# Side-chain replacements in a nanobody against a DUF2835 protein

Our target is a DUF2835 domain-containing protein from a Halieaceae bacterium: MAHSIFSISLTTRQILPFYEGSKHRIVVKTERGTTISLPWSVLQPYVTDSGLTGSFVITYDAAGKWKEMRKL

Our starting nanobody, numbered sequentially along its chain, is: EVQLQASGGGLVQAGGSLRLSCAASGSTIRILKTAWYRQSPGKERELVAKSNGGRIEYADSVKGRFTISNDAAKNTVDLQMNSLKPEDTAVYYCNAFLFVESPDRDHFQSVWGQGTQVTVSS

Every structure and binding outcome here comes from computation, and nothing has been measured.

## Trial 1: R30G, N52S, R105Y, F108Y

The starting design is our first reference. Its R30, in CDR1, lies against target L16 and pairs with target E20. In CDR3, F108 nestles among target T12, I15, Y19, V47 and D49, while binder N52 and R105 contribute little contact.

The variant scores far below the reference, with no reliable placement on the target. Losing the salt bridge or crowding a hydroxyl into the ring's site could be responsible.

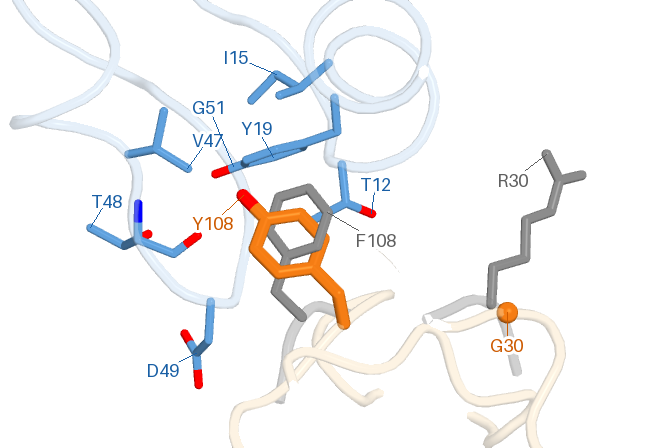
F108Y and R30G overlaid on the reference pose, with old side chains gray, new ones orange and target residues, including Y19 and D49, blue. Throughout, dashed lines are the polar contacts of just the one model drawn; some don't hold up in repeat predictions, and the text doesn't count them.

## Trial 2: N52R, G53A, R105H, D106F

Binder D106 forms a salt bridge with target R13, whereas binder N52, G53 and R105 make glancing contact at most.

This is a predicted loss. In CDR2, R52 hydrogen-bonds to the target's F18 backbone and A53 meets target E20. F106 rests on target R13 but cannot pair with its charge, which may outweigh those additions.

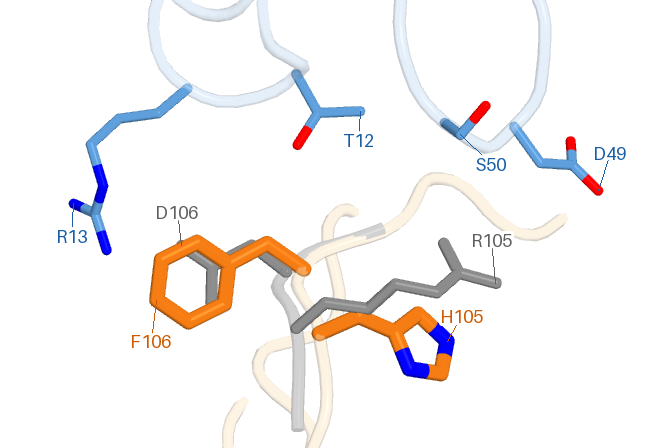
D106F and R105H beside target T12, R13, D49 and S50.

## Trial 3: R30H, F97E, E101W, F108H

The binder's R30 and E101 pair with target E20 and R13 respectively, and its F97 and F108 both touch target Y19.

We expect a much weaker binder, and no convincing pose emerges. Disturbing both charge pairs and both rings probably removes too much support.

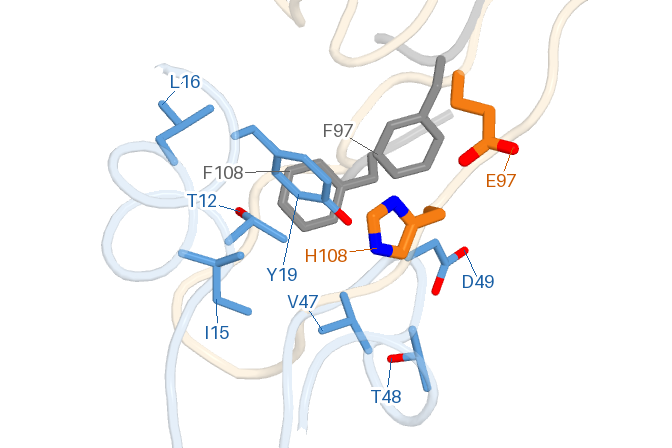
F108H and F97E overlaid on the reference pose, near target Y19 and D49.

## Trial 4: R30M, G53L, F99L, E101N

Binder F99 spans T12, R13 and L16 on the target's helix. R30 and E101 supply salt bridges, and G53 grazes target Y19.

The predicted loss is large, leaving the pose uncertain. Neutral side chains cannot keep those bridges, and leucine may cover the helix less fully.

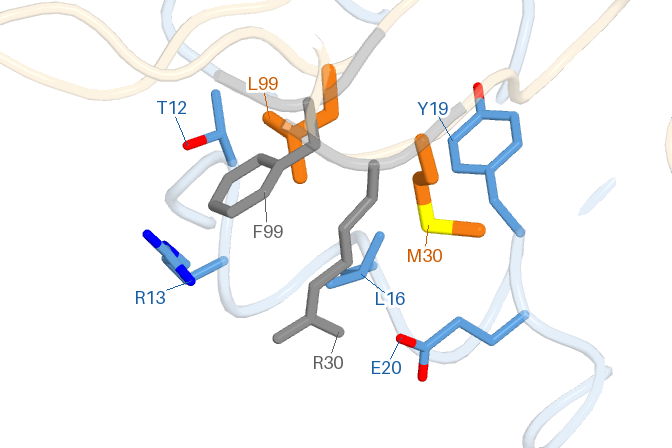
R30M and F99L with target R13, L16 and E20.

## Trial 5: L32H, N52E, D106E, H107A

Now consider binder L32, which sits against target L16 and Y19. D106 pairs with target R13, while binder N52 and H107 are peripheral.

By the score, this variant is far inferior, and its placement is unresolved. Polar histidine may suit that hydrophobic patch poorly, though we cannot separate its effect.

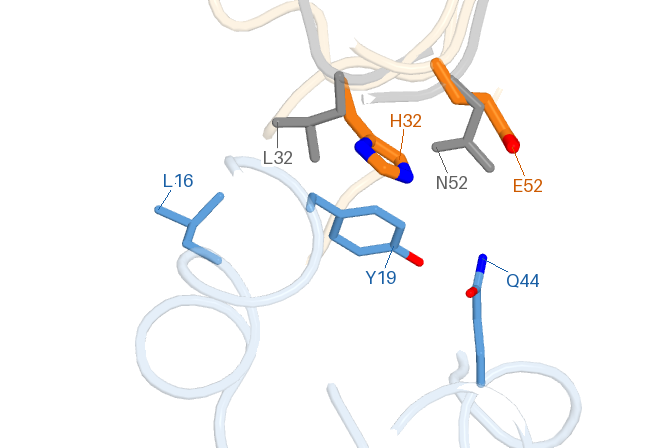
L32H and N52E overlaid on the reference pose, near target L16, Y19 and Q44.

## Trial 6: R30N, F99S, E101L, F108P

These positions supply two salt bridges and two packed rings. Binder F108 also shares a backbone hydrogen bond with target D49.

The result is a large predicted loss, without a trustworthy pose. Proline has no backbone NH and might distort CDR3, compounding the loss of rings and charges.

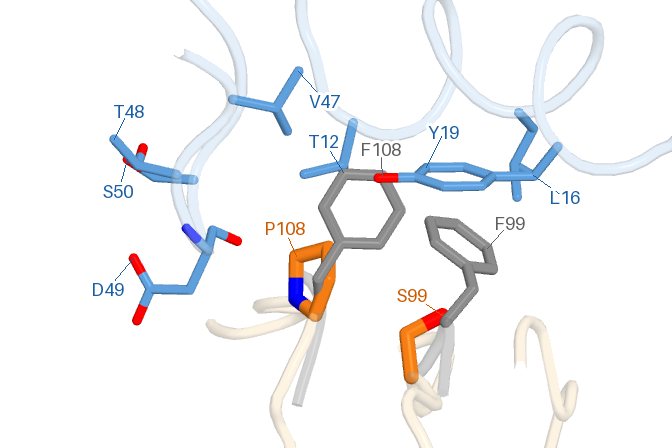
F108P and F99S overlaid on the reference pose, near target T12, Y19 and D49.

## Trial 7: N52E, F97R, H107Y, Q109R

Binder F97 leans on target Y19, and binder H107 brushes target T12 and D49. Neither N52 nor Q109 steadily reaches the target.

This variant scores above the reference and takes its place, carrying all four replacements forward. R97 keeps the packing on target Y19 and adds a hydrogen bond to it. Both new arginines form salt bridges with target D49, while binder E52 and Y107 touch only lightly.

Elsewhere, binder G53 gains a backbone hydrogen bond with target Y19, and binder K33 loses its packing there. Matching the target's acidic loop with positive charge plausibly explains the gain, although no replacement is isolated.

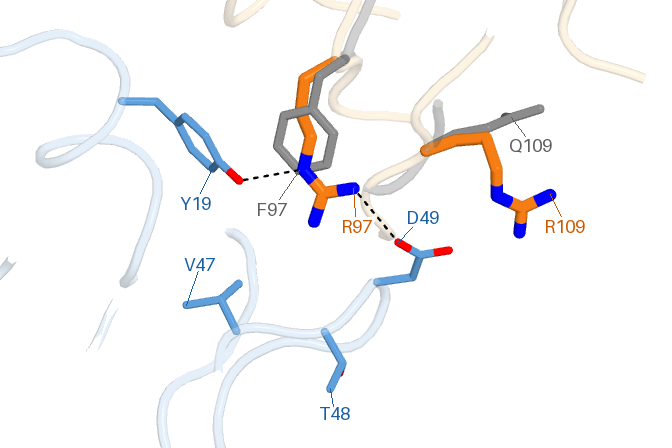
F97R and Q109R with target Y19, V47, T48 and D49.

## Trial 8: K33R, R97K, Y107D, F108V

Binder R97 and F108 each engage both Y19 and D49 on the target. Binder K33 and Y107 only skim the surface.

It scores far below the reference, with no dependable pose. Valine may underfill the ring's site, and lysine lacks arginine's flat, multiply hydrogen-bonding tip.

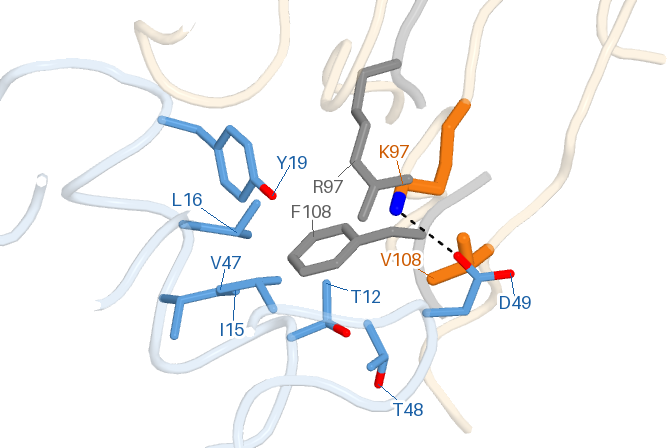
F108V and R97K with target I15, Y19, V47 and D49.

## Trial 9: L32F, K33E, F99N, E101T

The binder's L32 and F99 share target L16, its E101 pairs with target R13, and its K33 makes marginal contact.

A much weaker binder is expected, and the model cannot place it confidently. Small polar residues at 99 and 101 probably loosen the hold on the helix.

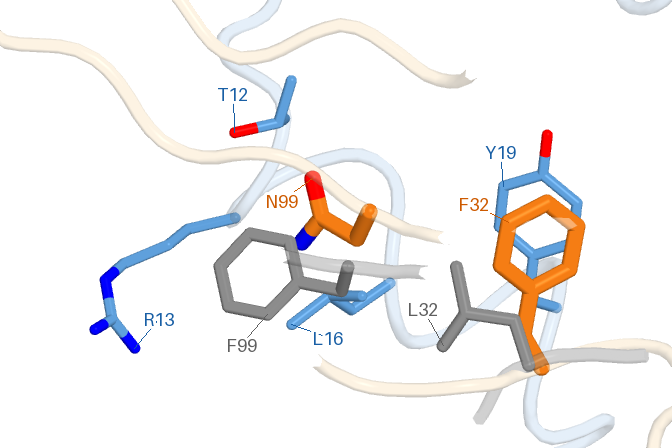
F99N and L32F overlaid on the reference pose, near target R13, L16 and Y19.

## Trial 10: E52L, F99G, R105F, F108W

Here binder R105 hydrogen-bonds to target S50. The binder's F99 and F108 both touch target T12, and its E52 is peripheral.

We get a large predicted loss and no settled pose. Glycine removes one ring entirely, while tryptophan may be too bulky for the other's site.

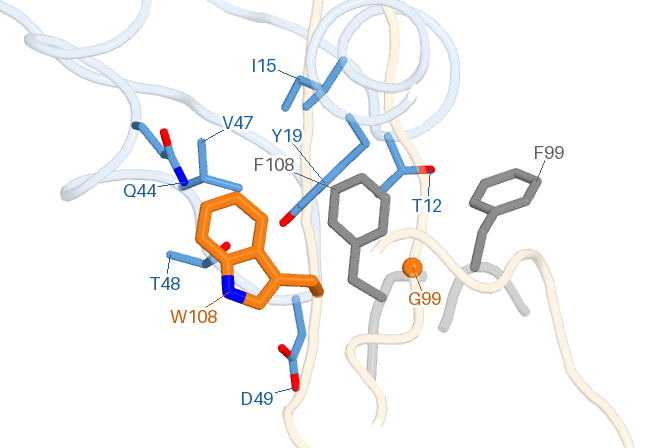
F108W and F99G overlaid on the reference pose, near target T12, I15 and Y19.

## Trial 11: G53R, F99M, E101F, Y107S

Binder G53 bonds to the target's Y19 backbone. The binder's F99 and E101 converge on target R13, with its Y107 at the margin.

This combination is far inferior by the score, and its contacts are uncertain. Giving up the ring at 99 and the charge at 101 is a plausible cause.

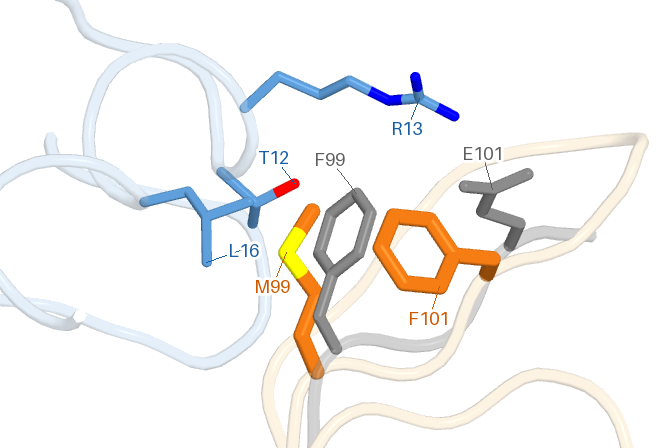
F99M and E101F beside target T12, R13 and L16.

## Trial 12: R30T, L32T, G53F, E101W

All four binder residues meet the target's helix: R30 and E101 through salt bridges, L32 through packing, and G53 through its backbone.

The variant scores far below the reference and has no clear pose. Lost charge pairing and reduced hydrophobic cover could both contribute.

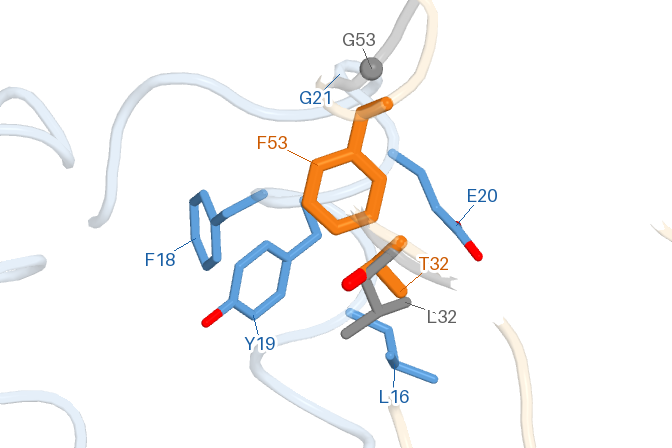
G53F and L32T overlaid on the reference pose, near target L16, Y19 and E20.

## Trial 13: K33I, T34S, D104S, S110T

In CDR1, K33 only grazes target Y19 and Q44. Binder T34, D104 and S110 have no consistent target contact.

The variant is superior by the score and becomes the reference, with all four replacements. I33 now packs against target Y19, and the other three remain out of steady contact. A hydrophobic neighbor may suit that ring, but indirect effects on loop shape are also possible.

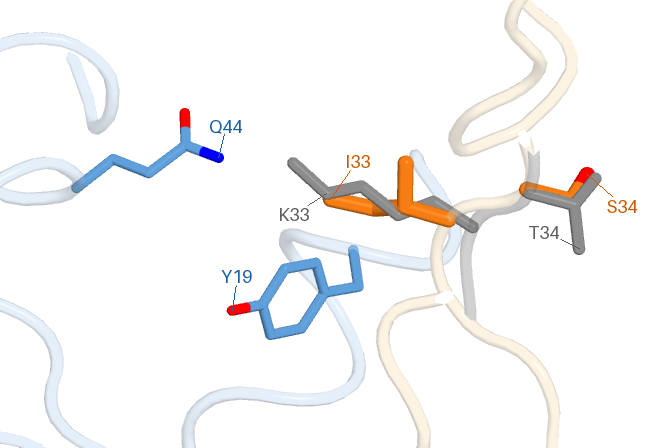
K33I and T34S with target Y19 and Q44.

## Trial 14: L32A, I33L, F108T, R109N

Binder L32, I33 and F108 all press against target Y19, and binder R109 pairs with target D49.

This design is expected to be a much weaker binder, and no reliable complex is modelled. Shrinking positions 32 and 108 probably uncovers the tyrosine, while asparagine forfeits a salt bridge.

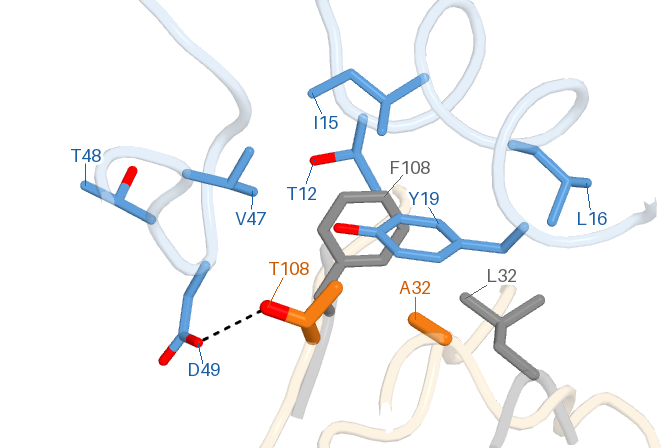
F108T and L32A with target L16, Y19 and D49.

## Trial 15: T28N, R30K, G53R, R105G

Binder R30 pairs with target E20 but sits near the like charge of target R13. G53 bonds to the target's Y19 backbone, while binder T28 and R105 contribute little contact.

The outcome is a predicted loss. K30 keeps the bridge without the close like charge, and R53 packs against target F18 and Y19, hydrogen-bonding to the former's backbone. Losing glycine's backbone bond may matter, but these contacts do not clearly explain the result.

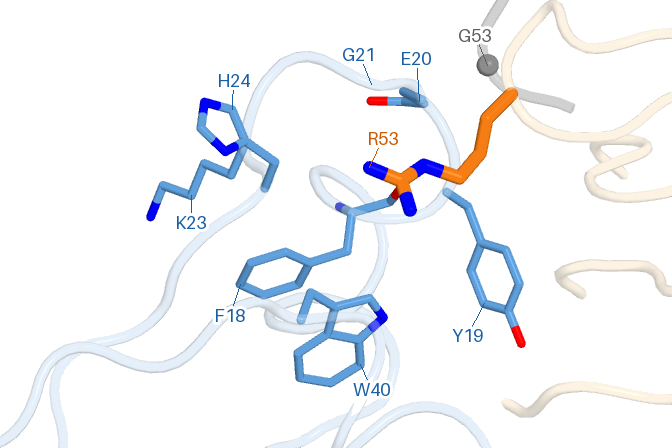
G53R with target F18, Y19 and E20.

## Trial 16: I33K, E52S, F99Y, Y107R

Binder I33 touches target Y19, and binder F99 covers target T12, R13 and L16. The other two positions make faint contact.

This variant scores below the reference. K33 still packs against target Y19, and binder R107 hydrogen-bonds to target S50. However, binder S52 has no steady partner, and Y99 no longer rests on target R13, which may be the cost.

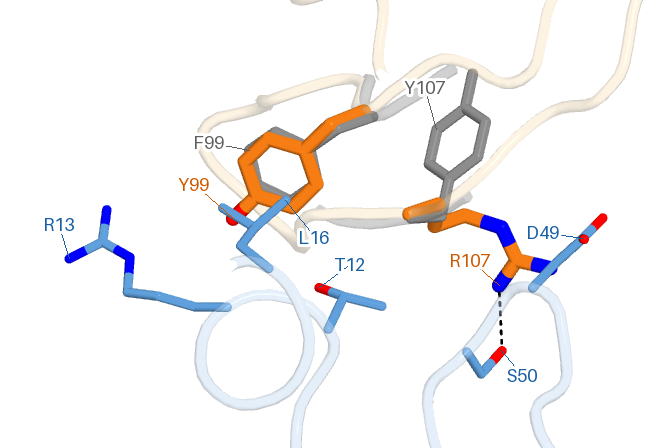
F99Y and Y107R with target R13, L16 and S50.

## Trial 17: E52R, F99Y, S104D, Y107S

Again we start with binder F99 across the target's helix. Binder E52 and Y107 touch lightly, and S104 has no steady contact.

By the score, it is inferior. R52 hydrogen-bonds to target Q44, but binder Y99 misses target R13. The binder also loses its E101 salt bridge and G53 backbone bond. The added hydroxyl may shift the fit, though neither trial with F99Y isolates it.

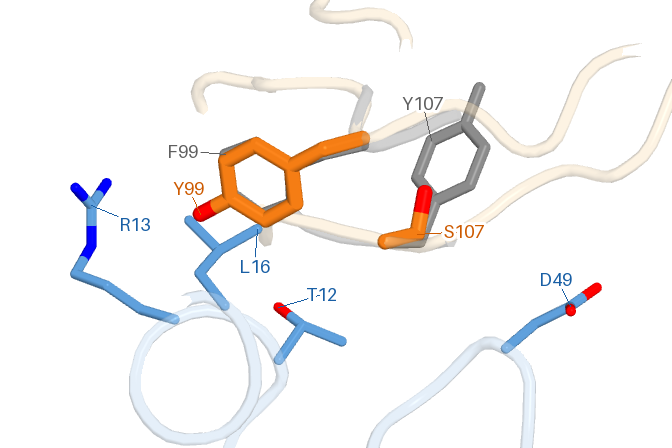
F99Y and Y107S with target T12, R13, L16 and D49.

## The final design: K33I, T34S, N52E, F97R, D104S, H107Y, Q109R, S110T

The best design comes from trial 13 and includes the replacements from trial 7. It scores far above the start, with a moderately confident predicted interface.

Its sequence is: EVQLQASGGGLVQAGGSLRLSCAASGSTIRILISAWYRQSPGKERELVAKSEGGRIEYADSVKGRFTISNDAAKNTVDLQMNSLKPEDTAVYYCNARLFVESPSRDYFRTVWGQGTQVTVSS

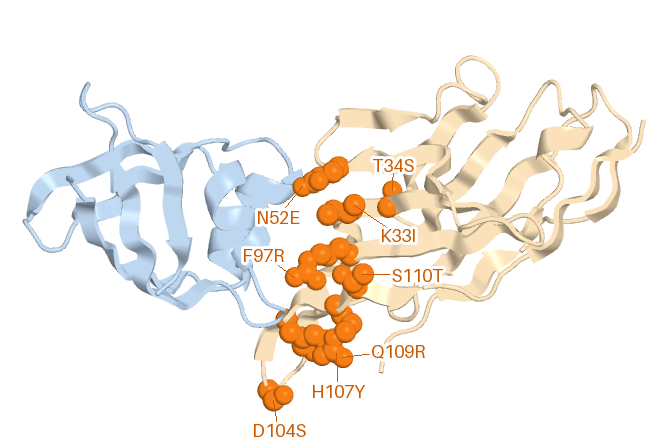
The final complex, with the target pale blue, the binder pale orange and side chains that differ from the start as orange spheres.

So what does this target want? The predictions favor hydrophobic cover for its helix: binder L32 and I33 against target Y19, with phenylalanines at binder positions 99 and 108. Around that core they favor complementary charges: binder R97 and R109 for target D49, binder E101 and D106 for target R13, and binder R30 for target E20. Glycine at binder position 53 allows a backbone bond to target Y19.

They disfavor combinations that remove those charges, replace either phenylalanine or L32, or enlarge G53, even when new contacts appear. Because replacements always come in groups, each positional preference remains an inference.